Researcher: The target is a peptidase C39 domain-containing protein from Runella: MNFSDSEKNAYFAIKNTLKFSKVKVDDNTLKKILINHPEFPTLACFKDVFNAFNVDILPTKININTISKLGLPLIAHIEDFDGGFFIVITKINNGIVTYYINKECIRESFYDFLKKWHGIVCIIFTNEELRNNNFFIKIIIQTVVKLKNNLFF

The starting minibinder is: SLEKYLEYLKNVLKALLEEDSVVLVKVIKGDKVKQFKLEPKGSKEERDKAVDEAIKEIKKYIEEVKS

The predicted pose of the binder on its target:
């Protein structure tokens, strides 16, 4: 399978998120779901794709001061002058942000990170703790108002 | 653990209310659905208290339906 640059970026964002969320995934299955989704490689496909692996997401904007209080991993969207990338944040510690862009692990200061990140994230909900106890309980979080930014819709 | 997941949820709910979002939390087991609504009103202290109370009620409901 030969993905374009944007398709590789979306694929690795989802794959890394599942990996760091400890959700075991057959890679061929993931690739088949992605190539058959009419909105791949845009953010619009992410919810459906994660749902196929019993993971939910909530795309939202957060206050930059809040990110360190949230659990990880998080998907974020960063922009430089020429384009945007989905990334997966895996650690925030001592003013250093660790994230994956495609296959590459980047460590940089929060100050430098904030130059290209404007608060857009996908919050990840695995519900694994509820399923592991045979409760068969789901917790779904929805916002009543639409996202203020239209970066991915 | 359940306690870890609820702590994560608490932090998410506080962050969403800080962005002035109205938040619905649905707890579902089979045909049973209980919904909790959080509104971004009042002071930060009032919002945080509302979140803490909602987490307590969510935990209570989970304990009721898991048995």

Modeller: All structures, and all gains, losses and ties in binding, are computed rather than measured.

Researcher: What does V23Q/I28E/K66M do to the binder?

Modeller: Predicted affinity is much lower, and the mutant has no reliable placement. Originally, binder I28 pairs with the backbone of target K138 and rests against target I140, binder K66 meets target F135, and binder V23 makes only glancing contact. A charge beside the hydrophobic I140 may be costly, but the substitutions cannot be separated.

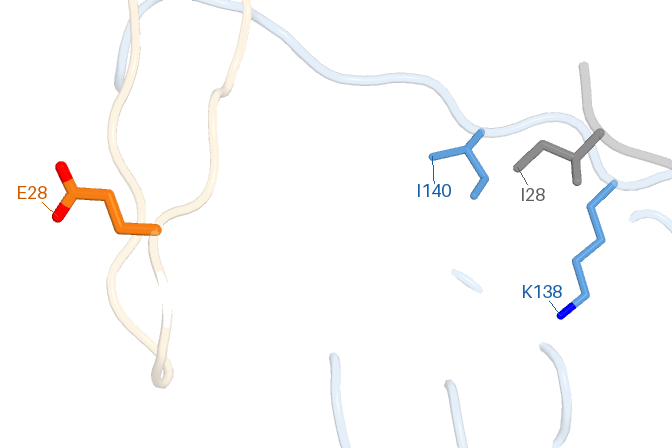
Binder I28E laid onto the earlier pose, with the old side chain gray, the new one orange, and target K138 and I140 blue. Dashes in these pictures mark polar contacts in a single prediction; the description keeps to bonds found in a majority of the models.

Researcher: And S21L/K26E, again from the start?

Modeller: This gives higher predicted affinity and becomes the working design. The pose shifts, so binder position 26 pairs with the backbone of target K138 instead of I140, and its glutamate lies against I140. Binder L21 finds a hydrophobic partner in target I141, whereas the serine met target T143. The paired strands have slid by two residues, a change of register that may improve the fit.

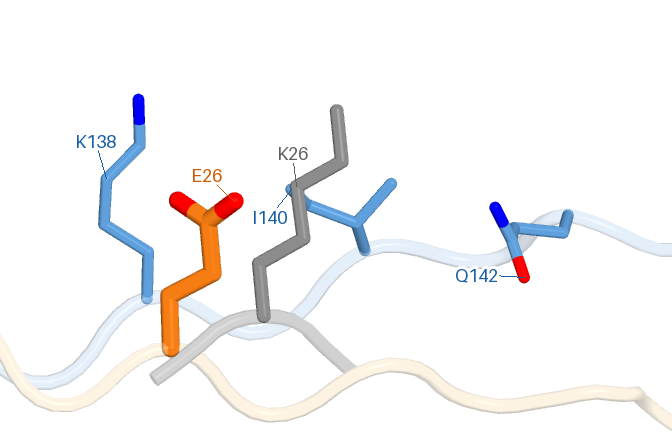
Binder K26E with target K138, I140 and Q142.

Researcher: What happens with E26R/K66R?

Modeller: Predicted affinity ends up far lower. Binder R26 pairs with target I140, returning the strand to its original register, and binder L21 leaves target I141. Binder R66 keeps the lysine's salt bridge to target E129 but loses target F135. Both lysine and arginine at 26 accompany the old register, perhaps because a positive charge is unwelcome near target K138.

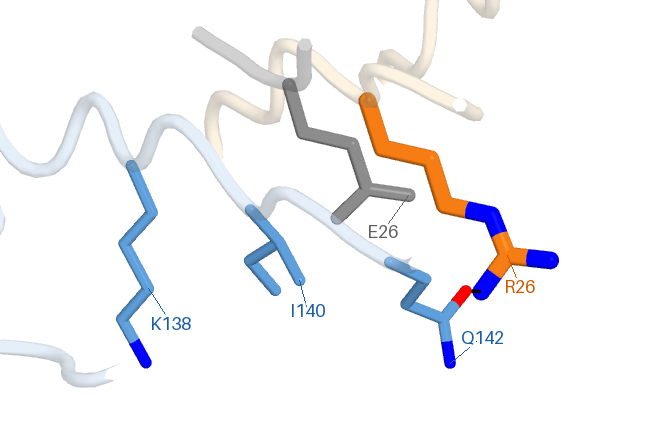
Binder E26R with target K138, I140 and Q142.

Researcher: How about L9H/E18Q/I28L?

Modeller: The mutant has much lower predicted affinity and no dependable pose. In the working design, binder L9 touches target F125, binder E18 forms a salt bridge with target K69, and binder I28 lies against target F136 and K138. Added polarity, lost charge or altered branching could each contribute.

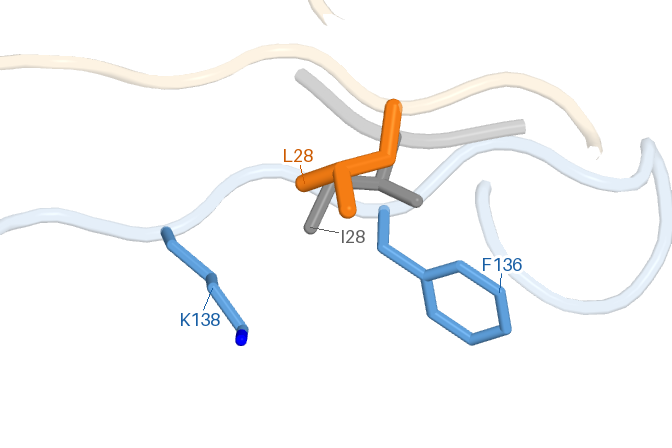
Binder I28L with target F136 and K138.

Researcher: What comes of V22L/L24I?

Modeller: Predicted affinity is about the same, so the working design stays. These binder positions keep their backbone hydrogen bonds to target Q142 and I140 while losing side-chain contact with them. That suggests backbone pairing matters more here than exact hydrophobic shape.

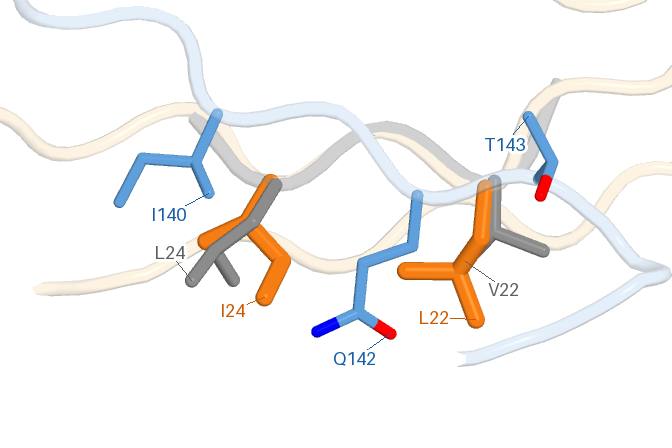
Binder V22L/L24I with target I140, Q142 and T143.

Researcher: And L21F/V22F?

Modeller: Predicted affinity is higher, and both substitutions are carried forward. Binder F21 keeps target I141 and adds T143. Binder F22 still pairs with target Q142, while its side chain reaches target L147. The larger rings plausibly cover more hydrophobic surface, though neither can take the credit alone.

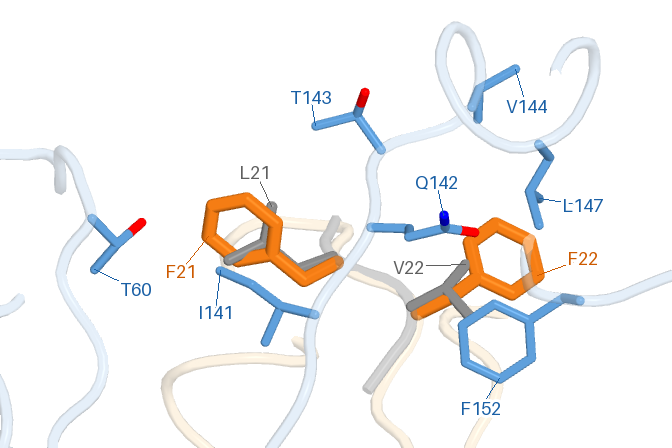
Binder L21F/V22F with target T60, I141, Q142, T143, V144, L147 and F152.

Researcher: How does E26A/I28F/K37I compare?

Modeller: It leaves predicted affinity essentially unchanged and is not kept. Binder A26 and F28 retain their backbone pairing but give up side-chain contacts with target I140 and K138, respectively. Binder G30 gains a backbone bond to target N134, and binder position 37 is marginal either way. Evidently this register can hold without glutamate at 26.

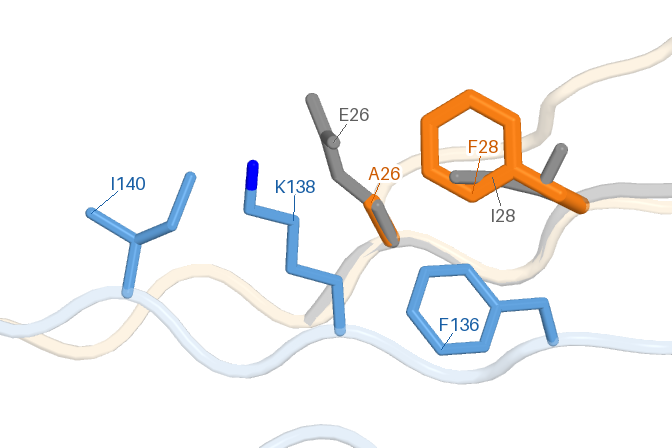
Binder E26A/I28F with target F136, K138 and I140.

Researcher: What about Y8K/E19D?

Modeller: Here predicted affinity is lower. Binder K8 preserves the tyrosine's hydrogen bond to the target I124 backbone and its contact with F125, but loses target G71. The shorter binder D19 still bonds to target T66 and the N63 backbone, yet loses I62 and the other bond to N63. Either substitution could be responsible.

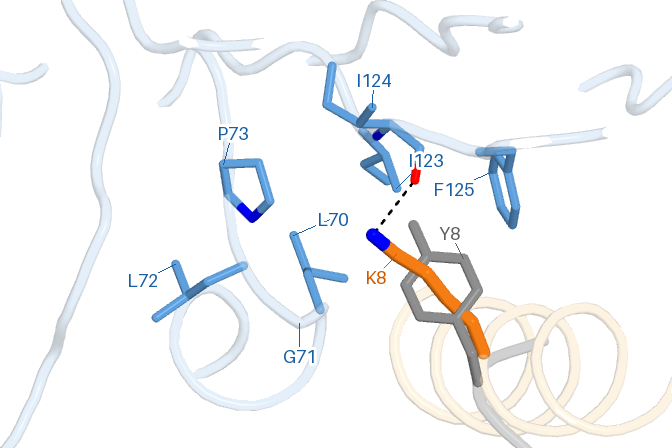
Binder Y8K with target L70, G71, L72, P73, I123, I124 and F125.

Researcher: What follows from K29F/K66T?

Modeller: Much lower predicted affinity. Both new side chains still touch target F135, but the hydrogen bond from binder K29 to the target N133 backbone is gone, as is the salt bridge from binder K66 to target E129. Nonpolar contact alone seems a poor replacement for those charged lysine tips.

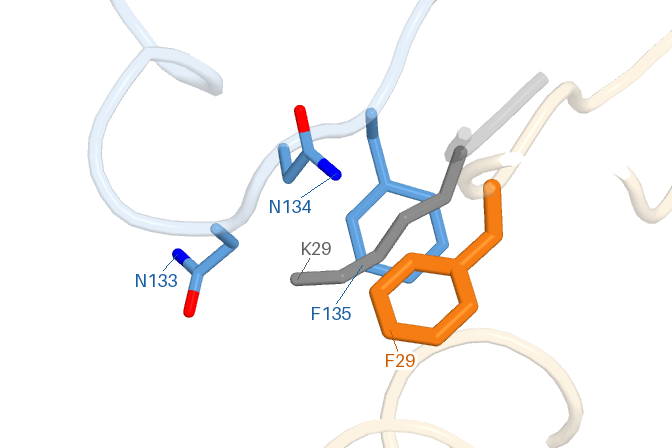
Binder K29F with target N133, N134 and F135.

Researcher: And L16F/E19T?

Modeller: Predicted affinity comes out lower. Binder F16 keeps target L58 and adds I123 and I141, but binder T19 loses the glutamate's hydrogen bonds to target N63 and T66. Binder Y8 also loses its bond to target I124. The extra hydrophobic contact may not repay those losses, or the ring may disturb how the helix sits.

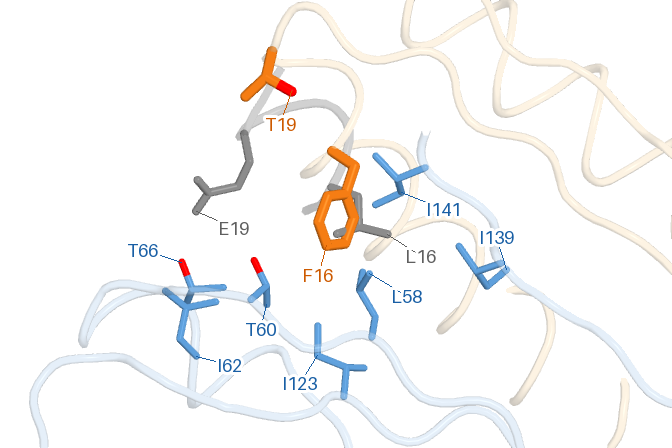
Binder L16F/E19T with target L58, T60, I62, T66, I123, I139 and I141.

Researcher: How does Y8A/N11L/K37M fare?

Modeller: Its predicted affinity is lower. Alanine at binder position 8 gives up the tyrosine's contacts with target G71 and F125 and its bond to I124. Binder positions 11 and 37 only grazed the target and now make no lasting contact. Shortening position 8 is a likely cause, though it is not isolated.

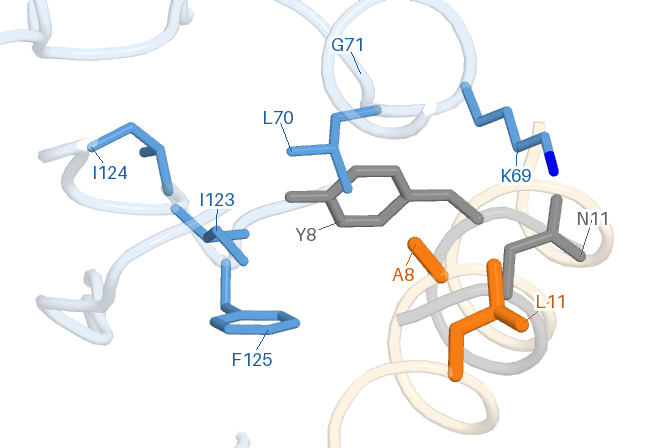
Binder Y8A/N11L with target K69, L70, G71, I123, I124 and F125.

Researcher: What does F21L/I28V give?

Modeller: Predicted affinity is far lower. Binder L21 retains target I141 but loses T143, and binder V28 retains target F136 but loses K138. Binder Y8 also comes away from target F125. Smaller side chains at both ends of the strand may loosen the fit, although these modest changes do not fully explain so large a drop.

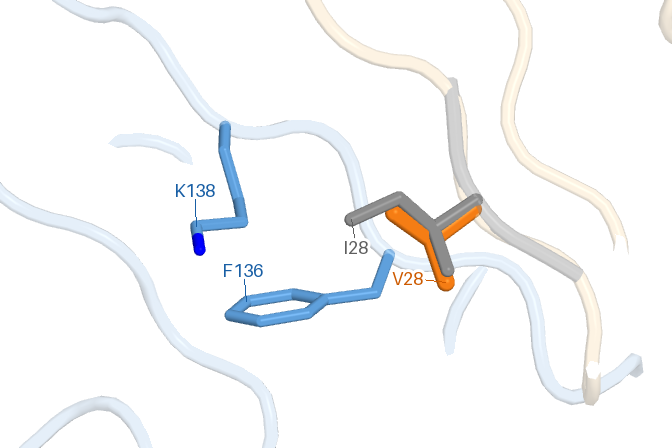
Binder I28V with target F136 and K138.

Researcher: And L16M/E19H?

Modeller: That mutant is lower in predicted affinity. Binder M16 adds target I139 and I141 to L58, while binder H19 keeps none of the glutamate's contacts, and binder E18 loses its salt bridge to target K69. As with L16F/E19T, broader contact at 16 comes with lost polar bonds nearby, apparently a poor trade.

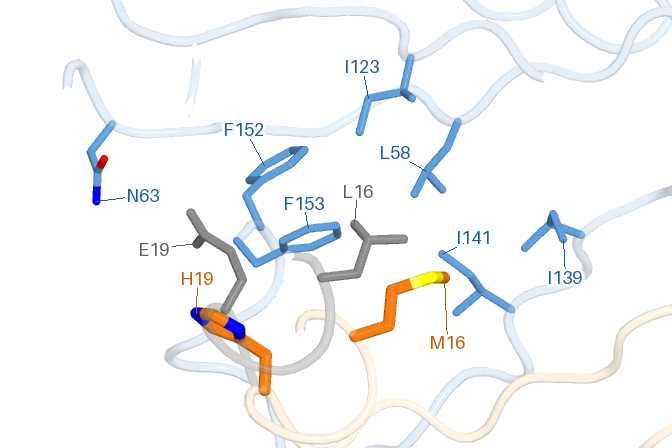
Binder L16M/E19H with target L58, N63, I123, I139, I141, F152 and F153.

Researcher: What about Y8K/A15N/V65N?

Modeller: Predicted affinity is higher, making this the working design. Binder K8 hydrogen-bonds to the backbones of both target L70 and I124, with its stem along L70 and F125. Binder N15 has no stable contact where alanine had little, and binder N65 touches target F135 as valine did. Binder Y5 and L9 gain target I137 and I139, while binder E18 and E19 lose contacts. Since Y8K/E19D had lower predicted affinity, the lysine's value may depend on its companions.

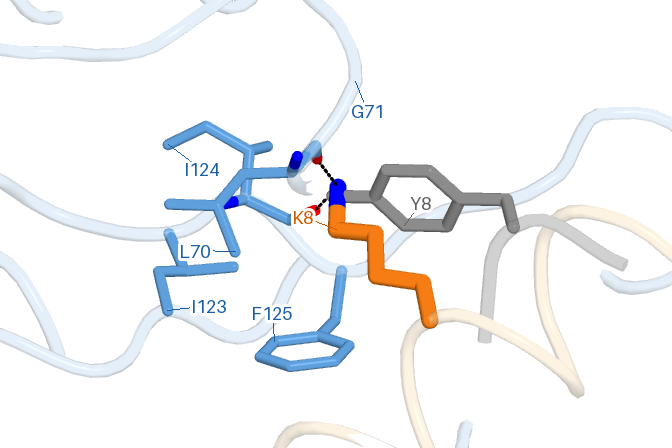
Binder Y8K with target L70, G71, I123, I124 and F125.

Researcher: How does L24S/V27F/K66Q turn out?

Modeller: It has much lower predicted affinity. Binder S24 keeps its backbone bond to target I140 but loses the leucine's side-chain contact. Binder F27 meets target F135 and I137 as valine did, and binder Q66 touches target N133 instead of bridging to E129. Lost hydrophobic cover and lost charge are both plausible causes.

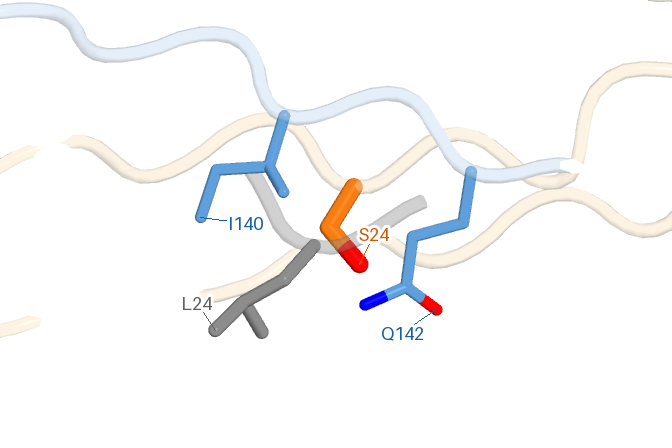
Binder L24S with target I140 and Q142.

Researcher: And F22G/K29V?

Modeller: Predicted affinity falls far lower. Binder G22 still pairs with target Q142 but has no ring to lay against Q142 and V144, and glycine's flexibility may weaken the strand. Binder V29 keeps target F135 but cannot make the lysine's hydrogen bond to target N133.

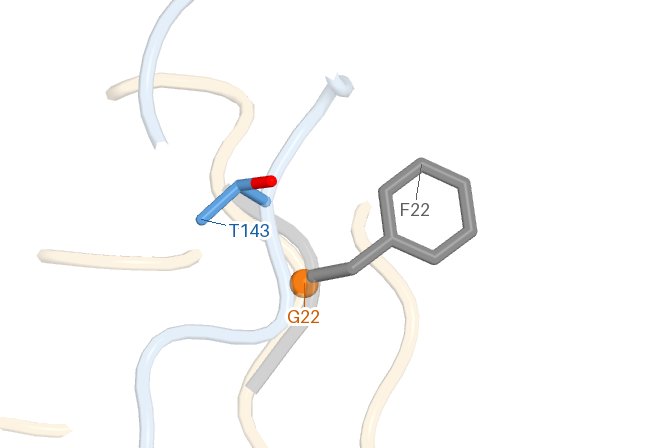
Binder F22G near target T143, with the old binder laid onto the new pose.

Researcher: What does L2E/Y5Q do?

Modeller: The result is much lower predicted affinity. Binder L2 lay against target E129 and L130, and glutamate there brings a like charge close to E129. Binder Q5 keeps target T126 and N127 but loses the tyrosine's hydrophobic partners, target F125, L130 and I137. The salt bridge from binder K66 also disappears. Repulsion and reduced burial probably both contribute.

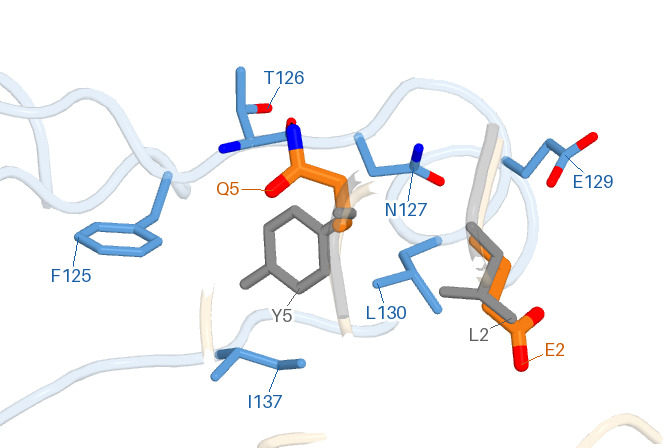
Binder L2E/Y5Q with target F125, T126, N127, E129, L130 and I137.

Researcher: Which design is best overall?

Modeller: The one carrying Y8K/A15N/S21F/V22F/K26E/V65N, whose predicted affinity is far higher than the start's and whose interface is confidently modelled: SLEKYLEKLKNVLKNLLEEDFFVLVEVIKGDKVKQFKLEPKGSKEERDKAVDEAIKEIKKYIEENKS

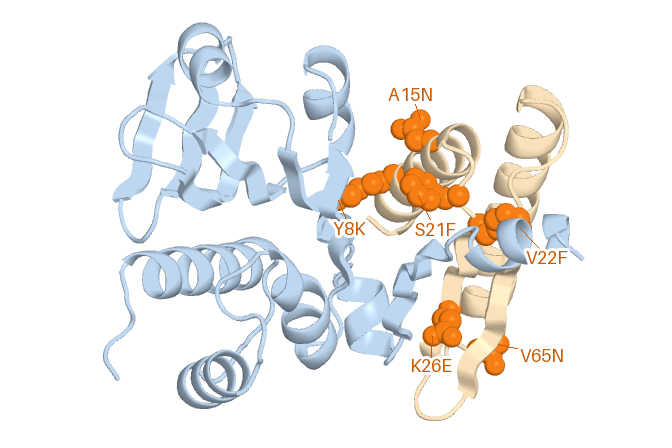
The whole final complex, with the target pale blue, the binder pale orange and side chains that differ from the start as orange spheres.

Researcher: What does this target want from a binder?

Modeller: The predictions favor a strand whose positions 22, 24, 26 and 28 pair with target Q142, I140, K138 and F136. Substantial hydrophobic side chains suit this edge, with phenylalanine at binder 21 and 22, leucine or isoleucine at 24, and isoleucine at 28, where phenylalanine is also tolerated.

On the binder's first helix, they favor L2, Y5, L9, V12 and L16 covering the hydrophobic surface that includes target L58, F125, L130, I137 and I139. Binder position 8 appears to need length and a hydrogen-bond donor for the target I124 backbone. Binder V27, Y61 and I62 gather around target F135, while lysines at binder 29 and 66 engage target N133 and E129.

Because substitutions came in groups, the cautions are inferences. The predictions argue against positive charge at binder 26, acids at 2 or 28, very small side chains at 8, 22 or 24, and replacing binder Y5, E19, K29 or K66.